Researcher: What is the target, and where does the binder sit?

Modeller: It is a Sordariomycetes protein containing an Activator of Hsp90 ATPase homologue 1/2-like C-terminal domain. The binder, a nanobody, sits on an aromatic-rich site formed by helices, loops and a few strand residues. Every structure here is a computed model, and every binding outcome is a prediction, not a measurement.

Researcher: The target sequence is: MNLDQQLTAVSRTVERTTLESGDEGRIITISQTFDIDAPTLWETCTKPDKIKQFFSPVSGNLSVNGRFQVENNASGIIEKCVPPSNFRMSWEFGGSTSWVEVCIRKVSETQSRLELSHTAPVDKHWEEYGAGAGGVGWEMSFAGLAYHLKGVKVRPEWFGQDETKTYLAKCSEAWGGAAVLGGEDPEVVKERVERTTGFYVPG

The starting nanobody is: QVQLVESGGGLVQPGRSLRLSCAASGYPIGGGWTAWYRQAPGKQRELVASILGPLYIDYADSVKGRFTISRDNGKNTVYLQMNSLKPEDTAVYYCNVGNKKYWGQGTQVTVSS

This is the structural model for those sequences.
Amino acid sequence: MNLDQQLTAVSRTVERTTLESGDEGRIITISQTFDIDAPTLWETCTKPDKIKQFFSPVSGNLSVNGRFQVENNASGIIEKCVPPSNFRMSWEFGGSTSWVEVCIRKVSETQSRLELSHTAPVDKHWEEYGAGAGGVGWEMSFAGLAYHLKGVKVRPEWFGQDETKTYLAKCSEAWGGAAVLGGEDPEVVKERVERTTGFYVPG
Amino acid sequence: QVQLVESGGGLVQPGRSLRLSCAASGYPIGGGWTAWYRQAPGKQRELVASILGPLYIDYADSVKGRFTISRDNGKNTVYLQMNSLKPEDTAVYYCNVGNKKYWGQGTQVTVSS
Repeated sequence: MNLDQQLTAVSRTVERTTLESGDEGRIITISQTFDIDAPTLWETCTKPDKIKQFFSPVSGNLSVNGRFQVENNASGIIEKCVPPSNFRMSWEFGGSTSWVEVCIRKVSETQSRLELSHTAPVDKHWEEYGAGAGGVGWEMSFAGLAYHLKGVKVRPEWFGQDETKTYLAKCSEAWGGAAVLGGEDPEVVKERVERTTGFYVPG
Repeated sequence: QVQLVESGGGLVQPGRSLRLSCAASGYPIGGGWTAWYRQAPGKQRELVASILGPLYIDYADSVKGRFTISRDNGKNTVYLQMNSLKPEDTAVYYCNVGNKKYWGQGTQVTVSS
């Protein structure tokens, strides 16, 4: 699979919002069409045994109002689940709470579209790293899913290769572009992109 | 200002366990790339374990199955659980973030009977 093709297969948006608390927030949305029928994509994204093959081990209670844990990552509460198309959860990470909503829709008998929206407060972390802080992380998950669906096992040594480092840097730049289109100041976004690239690109 | 502080090293007998911690300030550990390296006397610093996002964890062949890297983002800390320690694991262990840009001072691990 070509990483340039993966980069162009993803759609990215950044929107302003007001959280229920009244605080300023942002919504980042990442979406991609995969060569898999919608029911199978739903199972791939909701069954722990399948999630760990492209994302991370997930434990805990995955029913509505249950508490989940993503290994080495976030925890939270499953707030809503409408099989086979939609679930929403809190995303408790680094002492902060944000929200993730996943939607799956049928494109054809053999294709479906995965859309993930992540709503977060504009806090110190956002001010330093911007949309790419979460966005590049989700890019790696979407790429992991894309490889998994093609029967390719992603190997950790690939992240030391120049092609992959370039891909992650381009993901960071793409989220900067989405942020500017969403109304963020281009000069501020440029600094955030540089910091986010340094955060994700392995040595 | 970025600071990384390793702790948890010490002198242990072969077969025992240690857990190393790397607490970061001024740098969010998050889902970024973080690694543990080690350097034995007279040898070059070598990668022991790395973690990038939730998906990509890698280990040196010499420690695979015995060592586990993990992190706690609430405490902004990365861990290295070292089980079944062997004398050849004796080294100074360093944590690293920012693509080899930021290093801790190191913590000594000595495995000796």

Numbering runs sequentially along each chain, and changes always refer to the binder. What does G32M in CDR1 do?

Modeller: It is predicted to be strongly deleterious. The glycine only grazes target F199 and Y200, and with methionine the binder has no reliable placement. There may be too little room for a side chain. The start remains the working design.

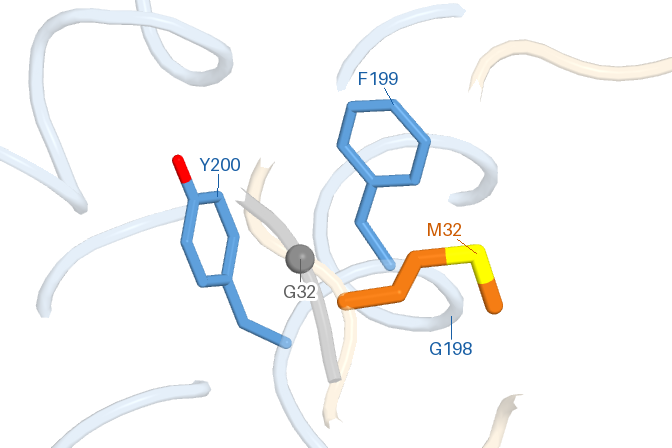
G32M near target G198, F199 and Y200, with the old side chain gray, the new one orange and target residues blue. Only one of the repeated predictions is pictured each time, with dashes for its possible hydrogen bonds; the text goes by what most predictions agree on, which may be fewer bonds.

Researcher: What about P28H with G32L, both in CDR1?

Modeller: That scores far below the working design and is dropped. Binder P28 rests against target H125 and Y129, whereas the variant's position is uncertain. Leucine may crowd the site like methionine, but the two effects cannot be separated.

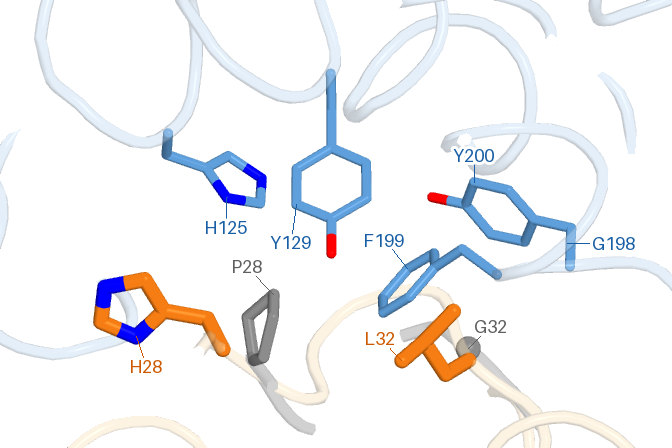
P28H and G32L, overlaid on the earlier pose, near target H125, Y129, F199 and Y200.

Researcher: And G30A and G32Q, with D58S in CDR2?

Modeller: They are predicted to weaken binding greatly, so none is kept. Originally, binder G30 brushes target F93 and F199, and binder D58 lies against target P156. No dependable complex emerges afterward. Replacing G32 is again a suspect.

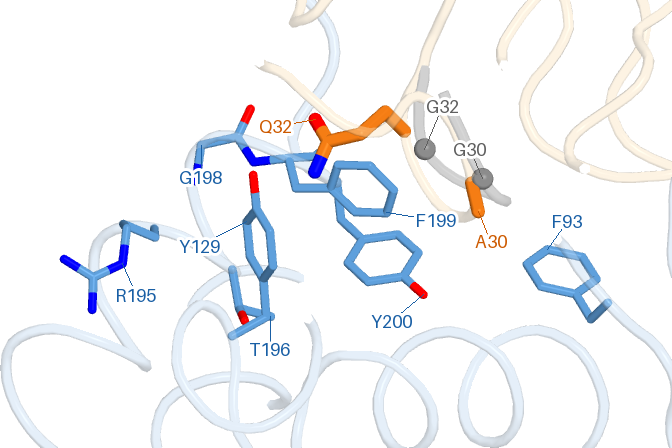
G30A and G32Q, overlaid on the earlier pose, near target F93, F199 and Y200.

Researcher: How does L52I in CDR2 fare with G98N in CDR3?

Modeller: The pair scores far below the working design, which stands. Binder L52 nestles among target M140, F159, Y200 and P202, while binder G98 skims target G198. The variant cannot be placed reliably. Isoleucine branches nearer the backbone and might fit that hydrophobic patch poorly, though either change could be responsible.

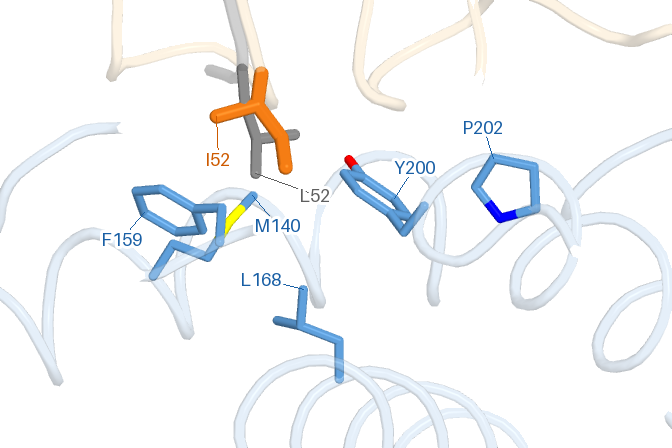
L52I among target M140, F159, Y200 and P202.

Researcher: What of Y27W with G32S in CDR1?

Modeller: The predicted effect is severely deleterious, and both are discarded. Binder Y27 lies against target F199, but the new contacts are uncertain. Even serine may be too large at position 32, or the bulkier tryptophan may interfere.

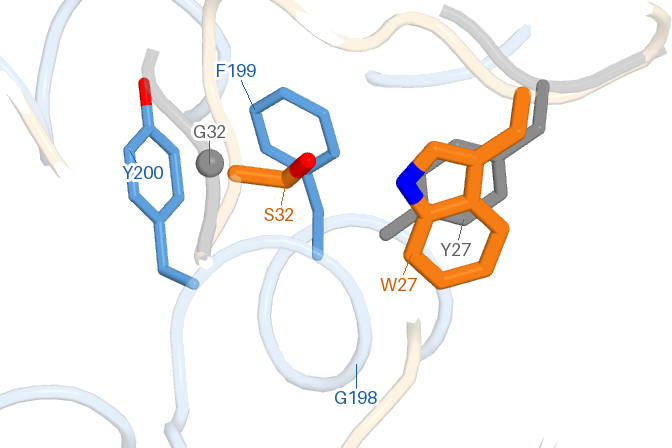
Y27W and G32S, overlaid on the earlier pose, near target G198, F199 and Y200.

Researcher: And G32R with G98A?

Modeller: This design also scores far below the start and is set aside. Both glycines touch the target lightly around G198 to Y200, and their replacements leave no trustworthy pose. Arginine plausibly obstructs that close approach; alanine's own effect is unknown.

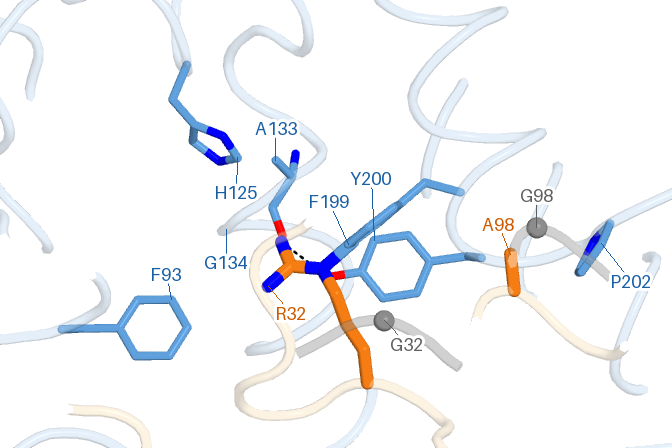
G32R and G98A with target F93, H125, F199 and Y200.

Researcher: What does I51Y in CDR2 do?

Modeller: It is predicted to weaken binding, so isoleucine stays. That residue leans on target N72, while the tyrosine variant has no clear placement. Perhaps the larger ring disturbs the loop.

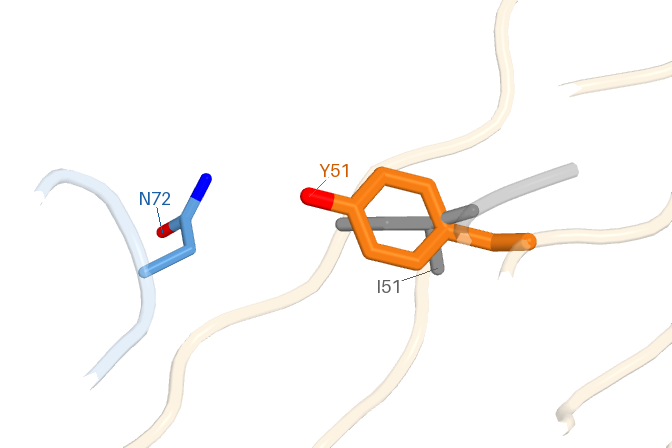
I51Y beside target N72.

Researcher: How about L55R with D58I in CDR2?

Modeller: Together they are predicted to be beneficial and enter the working design. Arginine keeps leucine's packing against target F54 and F55 and adds a hydrogen bond to the F54 backbone, as suits a long chain with a polar tip. Isoleucine retains target P156 and also reaches E157. Either change could supply the gain.

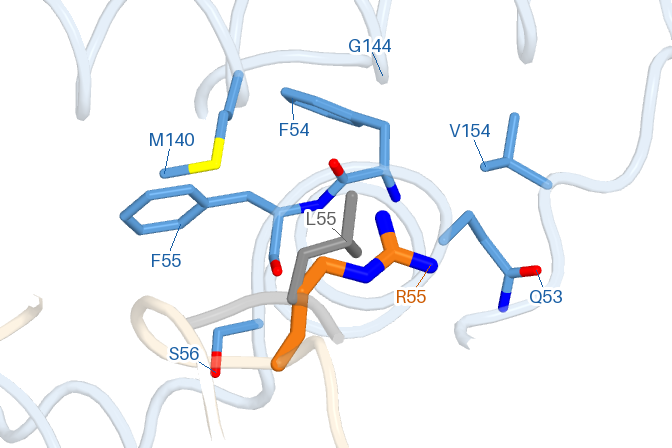
L55R near target Q53, F54 and F55.

Researcher: What happens with G30K and G31V in CDR1?

Modeller: They score far below the new working design and are left out. Both glycines brush target F93 and F199, with position 31 also near target Y200. The variant's pose is unresolved. Added bulk or lost flexibility might distort the loop.

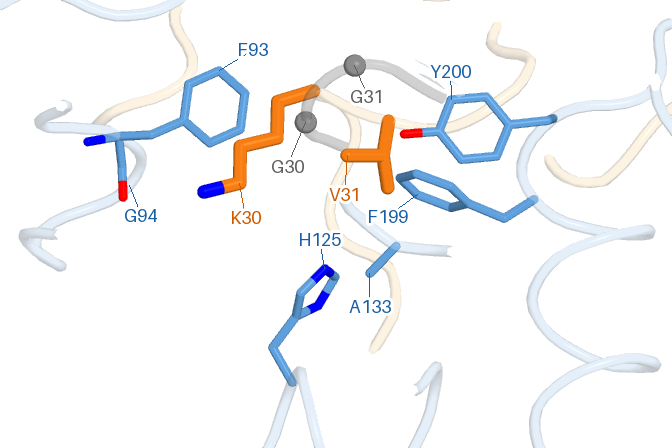
G30K and G31V, overlaid on the earlier pose, near target F93, F199 and Y200.

Researcher: And P54M in CDR2 with G98H in CDR3?

Modeller: This pair is predicted to strengthen binding and is carried forward. Methionine covers target F55, S56 and N73, as proline does. Histidine turns a glancing contact into packing against target R195 and G198, a plausible but unisolated source of the gain. Meanwhile, target N72 gains a hydrogen bond from binder N73, but loses one with binder R71 and its packing against binder I51.

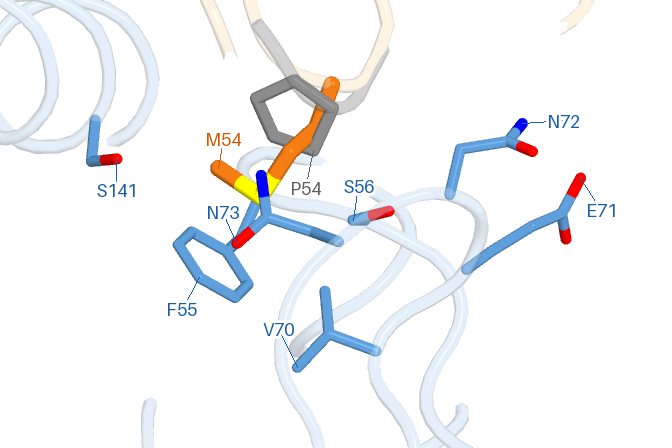
P54M near target F55, S56 and N73.

Researcher: What about Y27H and I29E in CDR1, plus G53L in CDR2?

Modeller: Predicted binding weakens sharply, so the working design stands. Beforehand, binder Y27 and, faintly, I29 touch target F199, while binder G53 has no steady partner. Afterward there is no reliable pose. A charge near that phenyl ring may be unfavorable, but any of the three could be responsible.

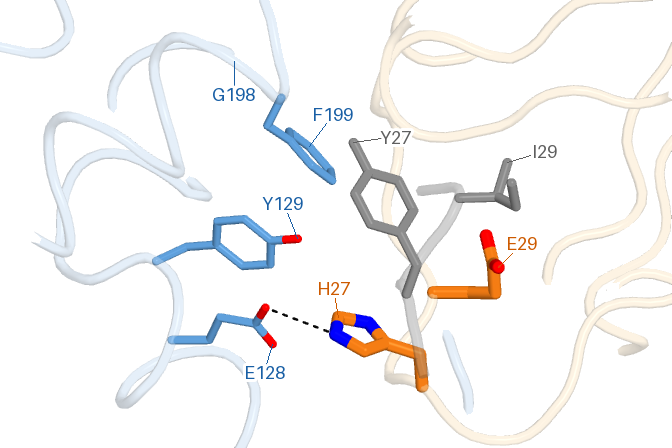
Y27H and I29E near target Y129 and F199.

Researcher: What does G31N do alone?

Modeller: It scores above the working design and is kept. In place of glycine's faint contacts, asparagine hydrogen-bonds to target N73 and lies against target F93, although binder N73 loses its bond to target N72. So this position has room for a side chain, and a small amide seems to suit its polar and aromatic neighbors.

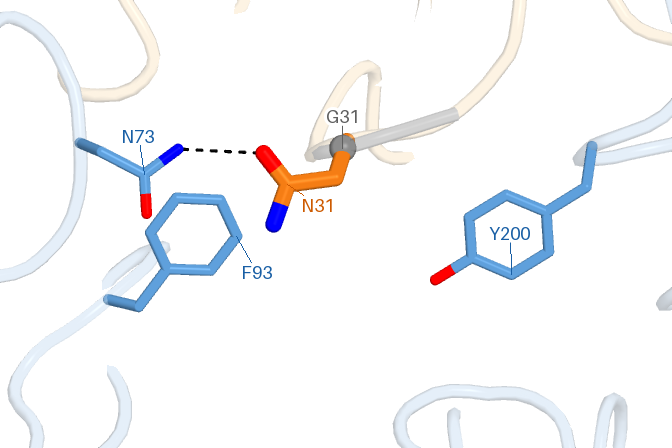
G31N with target N73, F93 and Y200.

Researcher: And P28I in CDR1?

Modeller: It is predicted to be neutral, and proline stays. Both residues rest on target H125. Elsewhere, contacts with target V70, Y129 and F199 appear while others with F93 and G203 disappear, possibly balancing out.

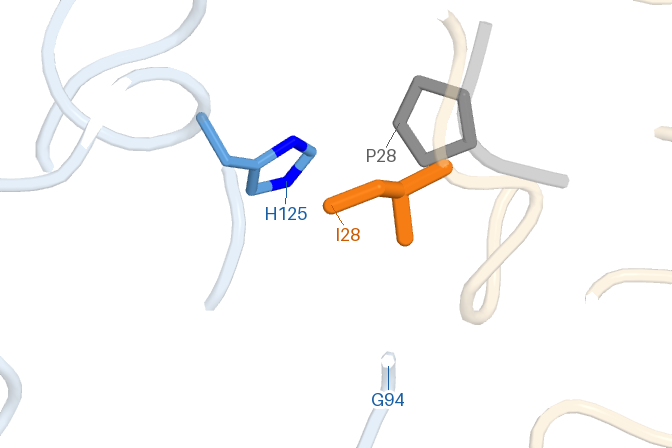
P28I near target G94 and H125.

Researcher: How do I29L, I57T and K100G fare, one in each CDR?

Modeller: The combination is predicted to be beneficial and becomes the working design. Position 29 still only grazes target F199, and position 100 gives up target G203. Position 57 goes from brushing target P156 to a backbone-to-backbone hydrogen bond with it. Binder W33 and S50 gain target F159, binder Y56 trades target M140 for P156, and binder N31 and L52 lose target F93 and P202, respectively. This suggests CDR2 settles differently, though no single change can be credited.

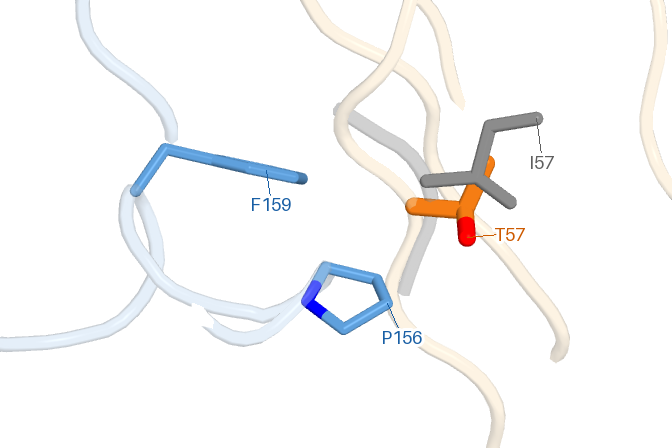
I57T beside target P156 and F159.

Researcher: What about M54G with I58T in CDR2?

Modeller: That scores far below the working design and is not kept. Glycine loses methionine's packing against target F55, S56 and N73. Isoleucine by now touches target E157 and F159, and threonine keeps only F159. Binder S50 and H98 also lose contacts. Reduced packing is the likely cost.

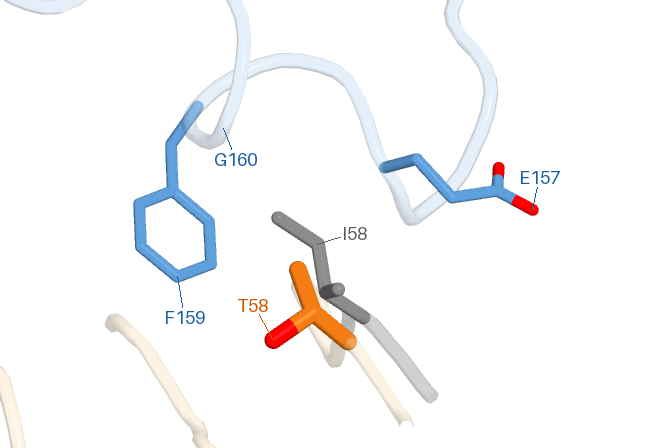
I58T near target E157, F159 and G160.

Researcher: And G30K and W33T in CDR1, with H98V in CDR3?

Modeller: They are predicted to be highly deleterious and are dropped. Lysine gains packing against target F93. Threonine keeps the backbone bond to target F199 and adds hydrogen bonds, but loses tryptophan's packing against target F159 and Y200. Valine merely skims target G198, where histidine covers R195, G198 and F199. The new polar contacts apparently cannot replace the two rings, though individual effects are unresolved.

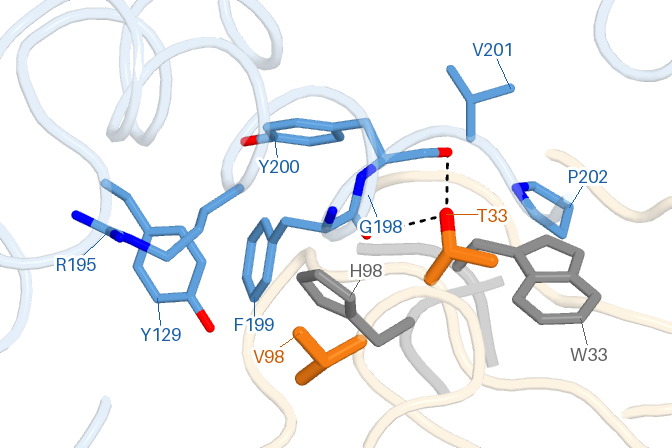
W33T and H98V near target R195, G198, F199, Y200 and P202.

Researcher: What does G32R do alone?

Modeller: It is predicted to weaken binding drastically, so glycine stays. Its light contact with target F199 and Y200 gives way to an uncertain pose. As with methionine, this suggests a need for glycine's small size or backbone freedom.

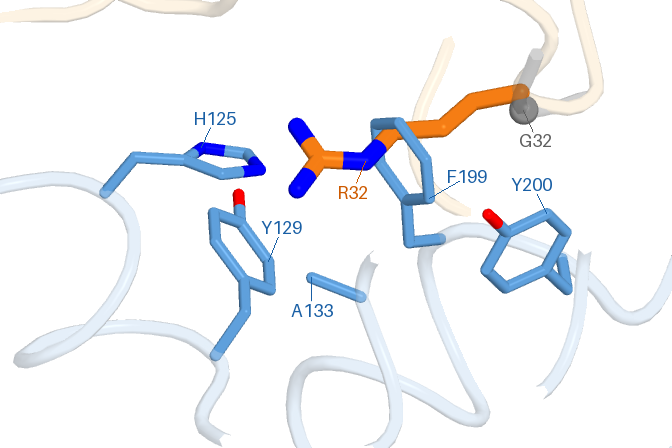
G32R, overlaid on the earlier pose, near target H125, Y129, F199 and Y200.

Researcher: Which design is best overall?

Modeller: The one carrying I29L, G31N, P54M, L55R, I57T, D58I, G98H and K100G. It scores far above the start, with a confidently predicted interface.

Its sequence is: QVQLVESGGGLVQPGRSLRLSCAASGYPLGNGWTAWYRQAPGKQRELVASILGMRYTIYADSVKGRFTISRDNGKNTVYLQMNSLKPEDTAVYYCNVHNGKYWGQGTQVTVSS

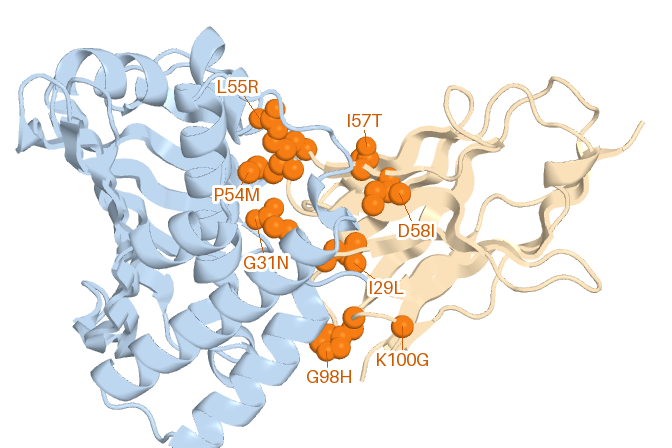
The final complex, with the target pale blue, the binder pale orange and side chains that differ from the start as orange spheres.

Researcher: What does this target want from a binder?

Modeller: The predictions favor hydrophobic packing edged with hydrogen bonds. Aromatic W33 and Y56 and aliphatic L52 and I58 on the binder surround target F159, while binder Y27 and H98 set rings against target F199. Binder M54 supplies bulk against target F55 and S56.

Among polar contacts, they favor a small amide at binder position 31 for target N73 and, with less direct support, a long donor at 55 for the backbone of target Q53 and F54. Binder positions 33, 57 and 99 pair backbone to backbone with target F199, P156 and G198, respectively.

The predictions argue most clearly against replacing binder G32. They also disfavor tyrosine at 51, and combinations that shrink the side chains at 54 and 58, or at 33 and 98.